The starting design was a 118-residue nanobody set against an integron gene cassette protein from an uncultured Stenotrophomonas species. All structures and binding effects described here were computed, not measured, and may be mistaken.

Target sequence: MELTTEQLQTLRHMLGIDKPDERAPEPYRDHYCASRGDADLDELARIGAVRLYRQCEHYDWYCTTEAGRAAAIASHRKIRLPKPKRIYSMYLHIADVHCGLTFREFLTSPDYADARSAA

Starting nanobody: QVQLQESGGGLVQAGGSLRLSCAASGSISSDNIMGWYRQAPGKEREFVAAINSGGKTKYADSVKGRFTISRDNAKNTVYLQMNSLKPEDTAVYYCAVVDRHDPDGEYWGQGTQVTVSS

In silico complex, binder last:
Amino acid sequence: MELTTEQLQTLRHMLGIDKPDERAPEPYRDHYCASRGDADLDELARIGAVRLYRQCEHYDWYCTTEAGRAAAIASHRKIRLPKPKRIYSMYLHIADVHCGLTFREFLTSPDYADARSAA
Amino acid sequence: QVQLQESGGGLVQAGGSLRLSCAASGSISSDNIMGWYRQAPGKEREFVAAINSGGKTKYADSVKGRFTISRDNAKNTVYLQMNSLKPEDTAVYYCAVVDRHDPDGEYWGQGTQVTVSS
């Protein structure tokens, strides 16, 4: 399937992998709502990237197909940030589970040297 | 949970204008659709207008050109500017917000009365 840059951004957003990250993207969601008759989602469904799985009175609900999900994951690798931004992204990921960790501590502590190298 | 408070309804002469507001509070997804629906006595609830977090809008044909939906994302508030009001616009107007990523995340206000007199 041929997907535009904008369509790939939509699929990544549906899956929750829309931000750059050095690590393999891990989709954590696969539900997306649009008002009835959304042209962008109708087109994604027509080309087989998403599936309409539920219609409510005024809303349509979509999930990704296997092909759409695979394309979104592959496209994530193409949006890789420059190294300083990748290092900051790694810090934010680690600080999410390490209450009180500052960016300066992350940059300077030997405890995080491997994480900085992997960024 | 999400709580919705509508305001701005009332009695207005035909040809007049009203502006409805709906403030959403609580745990609101940043990626949502906010909308306005209305129900006249003896009729089913009908779609009026919707706006997503990115500002994309949709309108019912009966209100296009007369009503404008807008939102303030910083305040989690949606507005409906109603111009050139007609007696057939008389209804209870409901605000709704739906989390675009959670099929169970649909919330409704209690409604505000709009009455358009001749």

Residues are numbered sequentially along each chain, not by an antibody scheme. The binder's CDR3 loop lay along a target strand, with Arg100 hydrogen-bonded backbone to backbone with target Cys33. Binder Ile33, Val98 and Pro103 covered a largely nonpolar surface formed by target Cys33, Tyr59 and Trp61, while binder Asp31 and His101 reached the helix carrying target His13. In the framework, binder Tyr37 hydrogen-bonded to target Tyr59, and in CDR2, Lys56 formed salt bridges with target Asp38 and Asp40. Each variant was compared with its parent sequence, the best design up to that point.

## Variant 1: position 33

The swap p.Ile33Val shortened a CDR1 side chain that rested on target Cys33, Ala34 and Tyr59. Engineered into the parent sequence, it was predicted to loosen binding.

Valine reached only target Tyr59. Binder Tyr37 and Lys58 also lost their hydrogen bonds, and binder Val98 lost contact with target Tyr59. Isoleucine's extra carbon probably helped seat the surrounding interface.

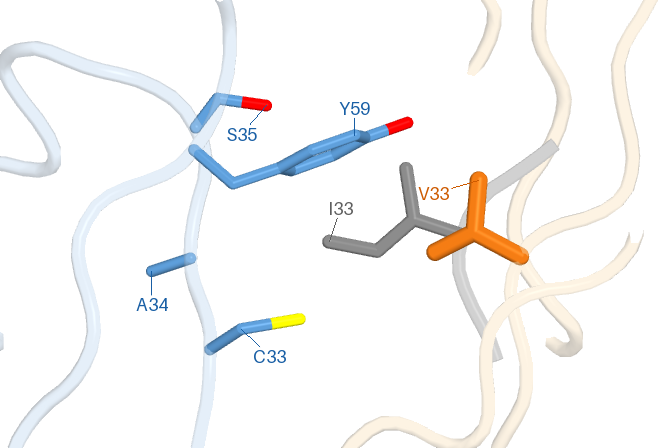
The p.Ile33Val swap beside target Cys33, Ala34 and Tyr59, with the old side chain gray, the new one orange and target residues blue. The close-ups each come from a single predicted structure, whose polar contacts are dashed; the text counts only contacts that most of the models share.

## Variant 2: position 102

In CDR3, p.Asp102Leu replaced an acid that only grazed target Trp61. Swapping it in was expected to leave the nanobody a weaker binder.

Leucine made the same marginal contact, so the contacts did not explain the decline. Aspartate may have better suited an exposed part of the loop.

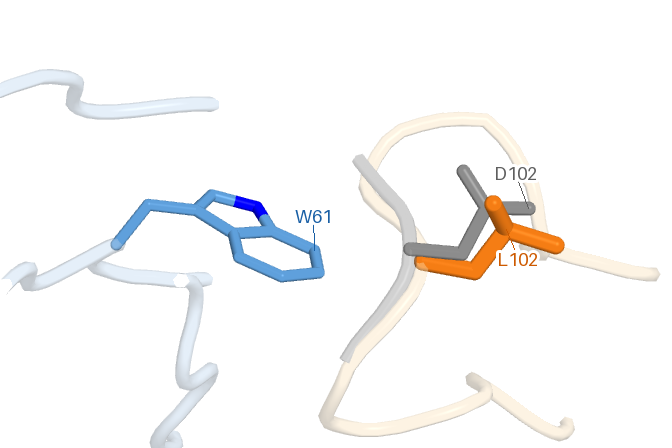
The p.Asp102Leu swap near target Trp61.

## Variant 3: position 100

Binder Arg100, changed by p.Arg100Ser, lay against target Tyr32 and Cys33 and hydrogen-bonded to both. With serine, the modelled binder gripped the target worse.

The backbone pairing and the packing on target Tyr32 survived. The hydrogen bond to Tyr32, the packing on Cys33 and a further bond to its backbone did not. Serine was probably too short to supply what arginine's long stem and polar tip had provided.

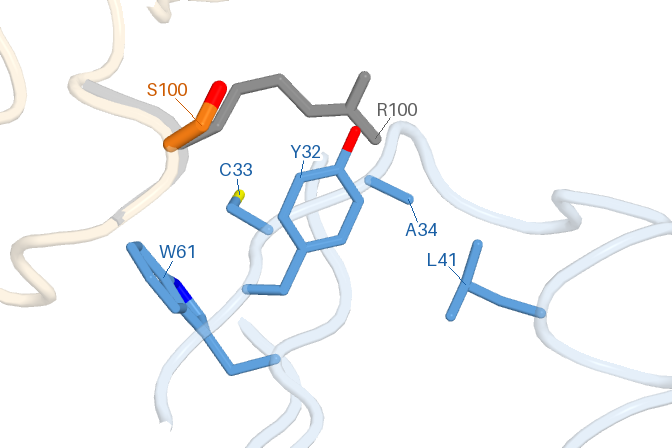
The p.Arg100Ser swap with target Tyr32, Cys33 and Ala34.

## Variant 4: positions 98, 101 and 105

The next variant was p.Val98Ile + p.His101Tyr + p.Gly105Ser. Val98 had touched target Cys33, Tyr59 and Trp61, His101 had met target His13, Arg29, His31 and Tyr32, and Gly105 had no consistent partner. With these swaps in place, predicted binding was far weaker than for the parent sequence.

No reliable docking geometry emerged. Tyrosine may have crowded its site, or losing glycine may have strained the loop, but the effects could not be separated.

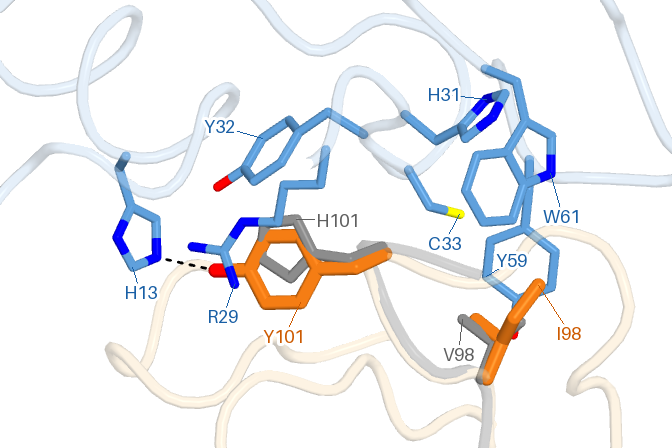
The p.His101Tyr and p.Val98Ile swaps among target His13, Arg29, Tyr32, Cys33, Tyr59 and Trp61.

## Variant 5: position 31

In CDR1, p.Asp31Phe replaced a residue that lay against target His13 and hydrogen-bonded to it. Relative to the parent sequence, this was predicted to be highly detrimental to binding.

The binder's placement became uncertain. Phenylalanine is bulkier and lacks aspartate's hydrogen-bonding oxygens, so the site probably favored a small polar partner for the target histidine.

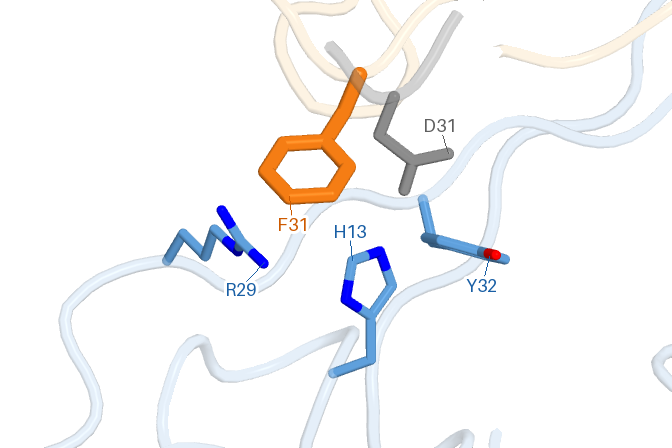
The p.Asp31Phe swap beside target His13, Arg29 and Tyr32.

## Variant 6: positions 33, 102 and 103

The combination p.Ile33Val + p.Asp102Val + p.Pro103Asn altered Ile33 on target Cys33, Ala34 and Tyr59, Asp102 at the edge of target Trp61, and Pro103 on target His31 and Trp61. Once these were in the sequence, computed affinity was much lower.

The complex had no well-defined arrangement. Valine at 33 had already been unfavorable alone, and removing proline may also have relaxed the shape of CDR3.

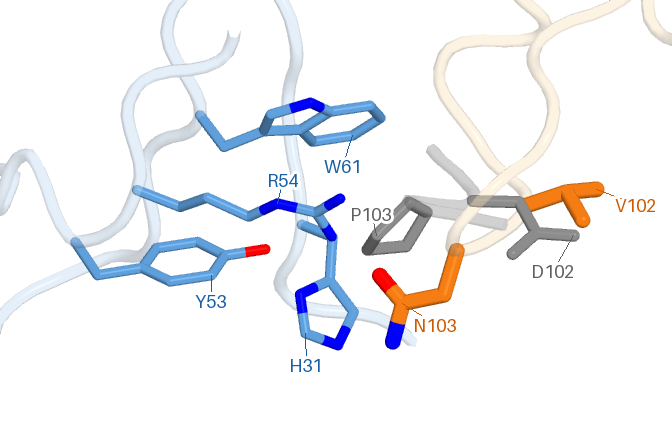
The p.Pro103Asn and p.Asp102Val swaps, superimposed on the parent's pose, near target His31, Tyr53, Arg54 and Trp61.

## Variant 7: position 103

The single swap p.Pro103Arg removed the ring that sat against target His31 and Trp61. Engineered into the parent sequence, it loosened predicted binding sharply.

Arginine kept both partners and added target Tyr53 and Arg54, while binder Ile33 lost target Cys33. The wider reach may have been outweighed by a more flexible loop and by placing two positive charges together.

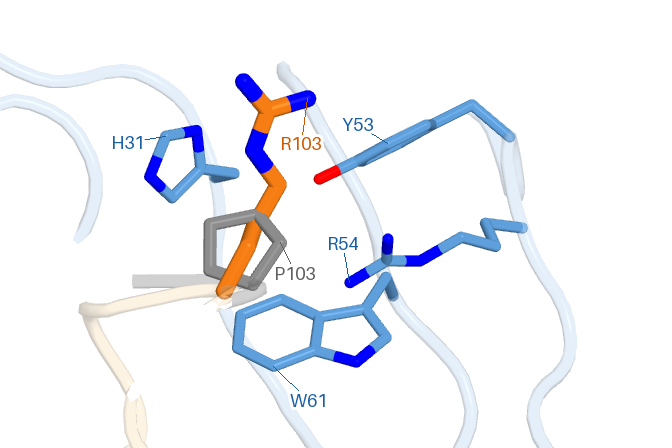
The p.Pro103Arg swap with target His31, Tyr53, Arg54 and Trp61.

## Variant 8: positions 58, 100 and 102

In p.Lys58Glu + p.Arg100Trp + p.Asp102Met, the old lysine had hydrogen-bonded to the backbone of target Arg36, the arginine had engaged target Tyr32 and Cys33, and the aspartate had brushed target Trp61. Swapping in all three was expected to give a much weaker binder.

No dependable bound structure was obtained. A rigid tryptophan may have fitted poorly along the target strand, although either companion swap could have contributed.

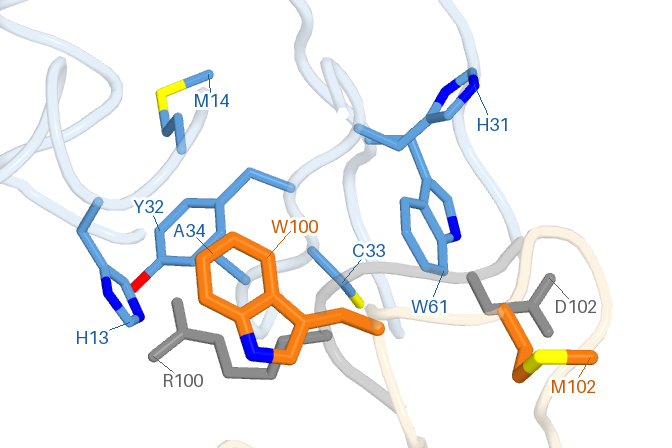
The p.Arg100Trp and p.Asp102Met swaps, overlaid on the parent's pose, near target Tyr32, Cys33 and Trp61.

## Variant 9: positions 98, 100 and 102

The variant p.Val98Thr + p.Arg100Glu + p.Asp102Gly changed Val98 on target Cys33, Tyr59 and Trp61, Arg100 on target Tyr32 and Cys33, and the peripheral Asp102. With these swaps, the binder was predicted to grip far worse.

Its position on the target was unresolved. A hydroxyl in a nonpolar patch, a reversed charge and a more flexible backbone were all plausible causes.

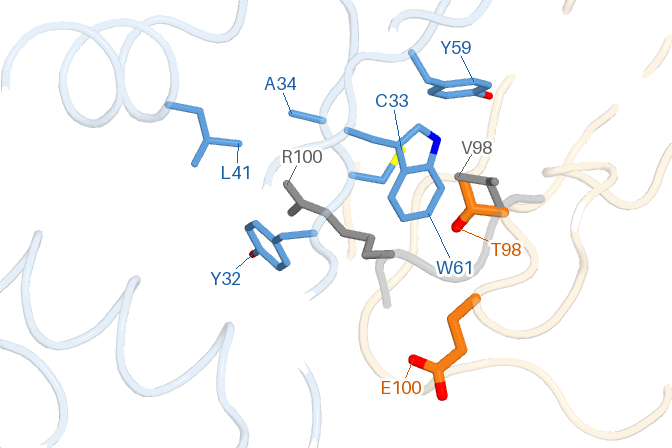
The p.Arg100Glu and p.Val98Thr swaps, placed on the parent's pose, beside target Tyr32, Cys33, Tyr59 and Trp61.

## Variant 10: position 101

The swap p.His101Leu replaced a ring that nestled among target His13, Arg29 and Tyr32 and hydrogen-bonded to the backbone of target His31. With leucine in place, predicted binding was stronger than for the parent sequence.

Leucine gave up the hydrogen bond but kept all three packing partners, and binder Asp31 gained packing and a hydrogen bond with target Tyr32. A nonpolar side chain probably suited the ring faces and arginine stem here, and was easier to bury than histidine. This variant became the parent sequence.

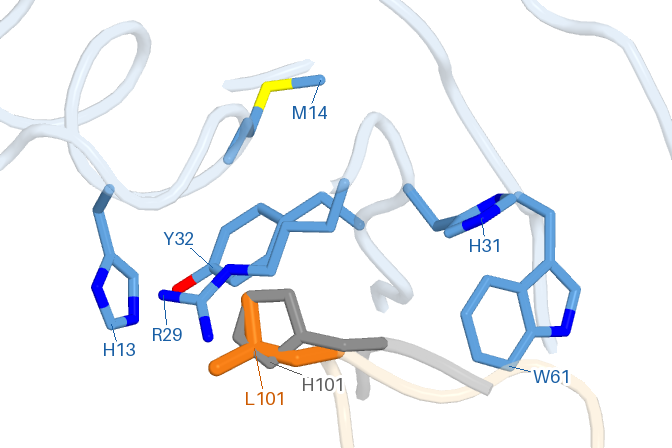
The p.His101Leu swap among target His13, Arg29, His31 and Tyr32.

## Variant 11: positions 29, 58 and 98

Next came p.Ser29His + p.Lys58Asp + p.Val98Ile. Ser29 had no stable partner, Lys58 bonded to the backbone of target Arg36, and Val98 in this parent touched target Cys33 and Tyr59. Together, the swaps were predicted to be beneficial for binding.

Binder His29 lightly touched target His13 and Arg29, binder Asp58 hydrogen-bonded to target His58, and binder Ile98 extended its packing to target Trp61. Binder Tyr37 lost contact with target His58. Fuller nonpolar packing and the new polar pairing may both have helped, but neither was isolated, and isoleucine at 98 had also appeared in the unfavorable variant 4. All three swaps were carried forward.

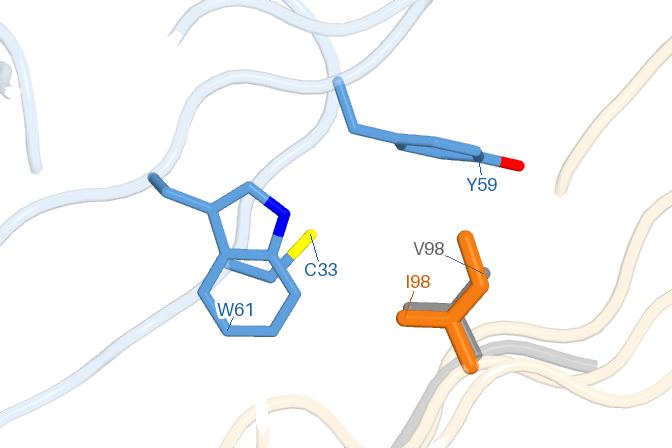
The p.Val98Ile swap against target Cys33, Tyr59 and Trp61.

## Variant 12: position 98

The swap p.Ile98Tyr put an aromatic ring where isoleucine contacted target Cys33, Tyr59 and Trp61. Once it was in the sequence, predicted affinity was much lower.

Tyrosine retained only target Tyr59. The site evidently accommodated valine or isoleucine, but was probably too confined for a long, flat side chain.

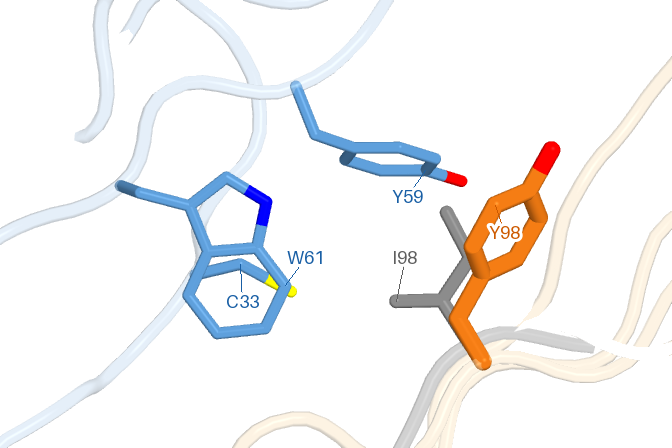
The p.Ile98Tyr swap with target Cys33, Tyr59 and Trp61.

## Variant 13: positions 58, 101 and 103

In p.Asp58Lys + p.Leu101Arg + p.Pro103His, the outgoing aspartate had bonded to target His58, the leucine had lain among target His13, Arg29 and Tyr32, and the proline had met target His31 and Trp61. Engineered into the parent sequence, the set was predicted to loosen binding greatly.

No convincing complex formed in the prediction. Repulsion between the new arginine and target Arg29 was one possible cause, and loss of the proline another.

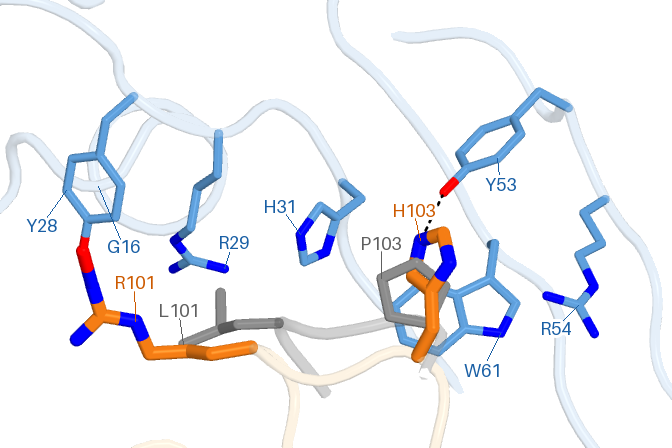
The p.Leu101Arg and p.Pro103His swaps near target Arg29, His31, Arg54 and Trp61.

## Variant 14: positions 33, 100 and 101

The variant p.Ile33Thr + p.Arg100Pro + p.Leu101Phe changed Ile33 on target Cys33, Ala34 and Tyr59, Arg100 on target Tyr32 and Cys33, and Leu101 on target His13, Arg29 and Tyr32. Swapping these in was expected to leave a far weaker binder.

The binding mode was uncertain. Proline has no backbone NH and may have disrupted the pairing with target Cys33, though threonine and phenylalanine could also have spoiled the packing.

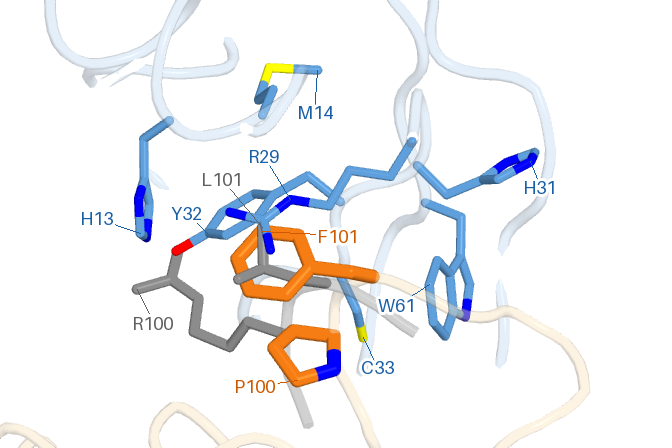
The p.Leu101Phe and p.Arg100Pro swaps beside target His13, Arg29, Tyr32 and Cys33.

## Variant 15: positions 58, 98 and 100

The swaps p.Asp58Lys + p.Ile98Leu + p.Arg100Leu replaced the binder's partners for, respectively, target His58, the Cys33–Tyr59–Trp61 patch, and Tyr32 with Cys33. With them, the modelled binder gripped much worse.

It could not be positioned reliably. The loss of polar groups, or leucine's different branching at 98, might have been responsible.

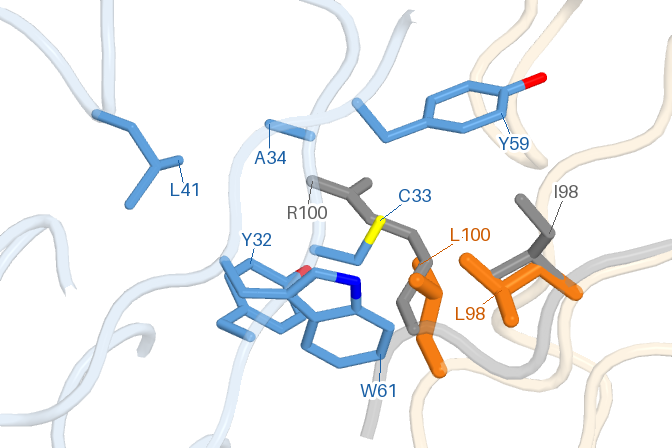
The p.Arg100Leu and p.Ile98Leu swaps, superimposed on the parent's pose, with target Tyr32, Cys33, Tyr59 and Trp61.

## Variant 16: positions 50, 100 and 101

In p.Ala50Ile + p.Arg100Lys + p.Leu101Met, Ala50 of CDR2 had skimmed target Ser35 and Tyr59, Arg100 had engaged target Tyr32 and Cys33, and Leu101 had touched target His13, Arg29 and Tyr32. With these in place, computed binding was far weaker than for the parent sequence.

No trustworthy orientation was found. Two swaps were chemically conservative, but they still changed shape, and isoleucine may have overfilled the space at 50.

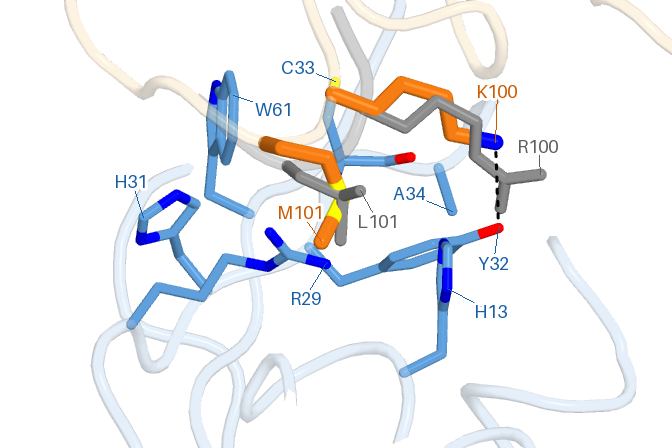
The p.Arg100Lys and p.Leu101Met swaps near target His13, Arg29, Tyr32 and Cys33.

## Variant 17: position 29

The swap p.His29Gln changed a CDR1 residue in glancing contact with target His13 and Arg29. It was predicted to be roughly neutral for binding.

Glutamine brushed only target Arg29, and binder Ile98 lost target Trp61, suggesting that neither histidine nor that particular contact was essential. The parent sequence was retained.

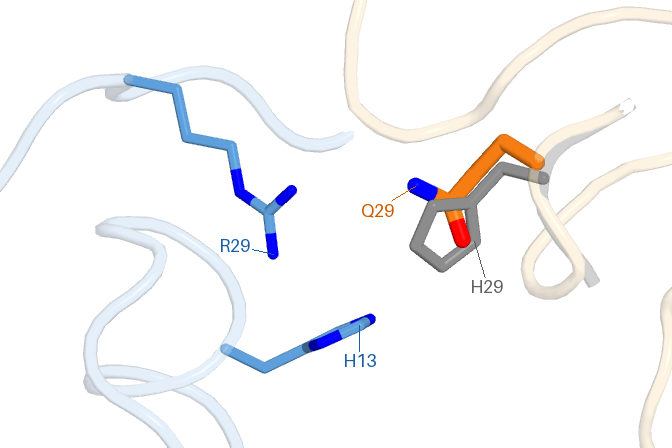
The p.His29Gln swap near target His13 and Arg29.

## The resulting design

The best design was variant 11, which carried p.Ser29His + p.Lys58Asp + p.Val98Ile + p.His101Leu. Its interface was modelled with confidence, and its predicted binding was far better than that of the starting design.

Final nanobody: QVQLQESGGGLVQAGGSLRLSCAASGSIHSDNIMGWYRQAPGKEREFVAAINSGGKTDYADSVKGRFTISRDNAKNTVYLQMNSLKPEDTAVYYCAVIDRLDPDGEYWGQGTQVTVSS

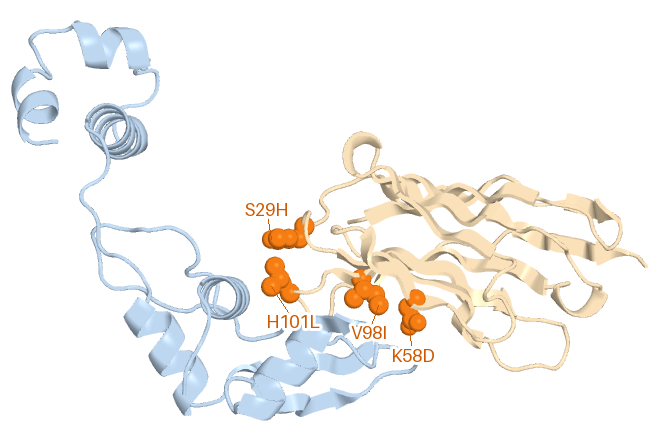
The whole final complex, with the target pale blue, the binder pale orange and side chains that differ from the start as orange spheres.

The predictions favored a binder that paired its backbone with target Cys33 and covered the neighboring aromatic residues with compact nonpolar side chains. Binder position 33 suited isoleucine, 98 suited isoleucine or valine, 101 suited leucine, and 103 suited proline. At 100, arginine supplied both packing and hydrogen bonding.

Around this core, the favored design placed Asp31 against target His13 and Tyr32, Asp58 against target His58, and Lys56 against target Asp38. The framework added Tyr37 on target Tyr59, Arg45 in a salt bridge with target Glu57, and Phe47 on target His58. Of these, only position 31 was varied alone. Position 29 accepted histidine or glutamine.

Single swaps argued against shortening binder residues 33 or 100, placing an aromatic ring at 31 or 98, or introducing leucine at 102 or arginine at 103. Overall, the predictions favored close shape matching over added bulk or a larger number of contacts.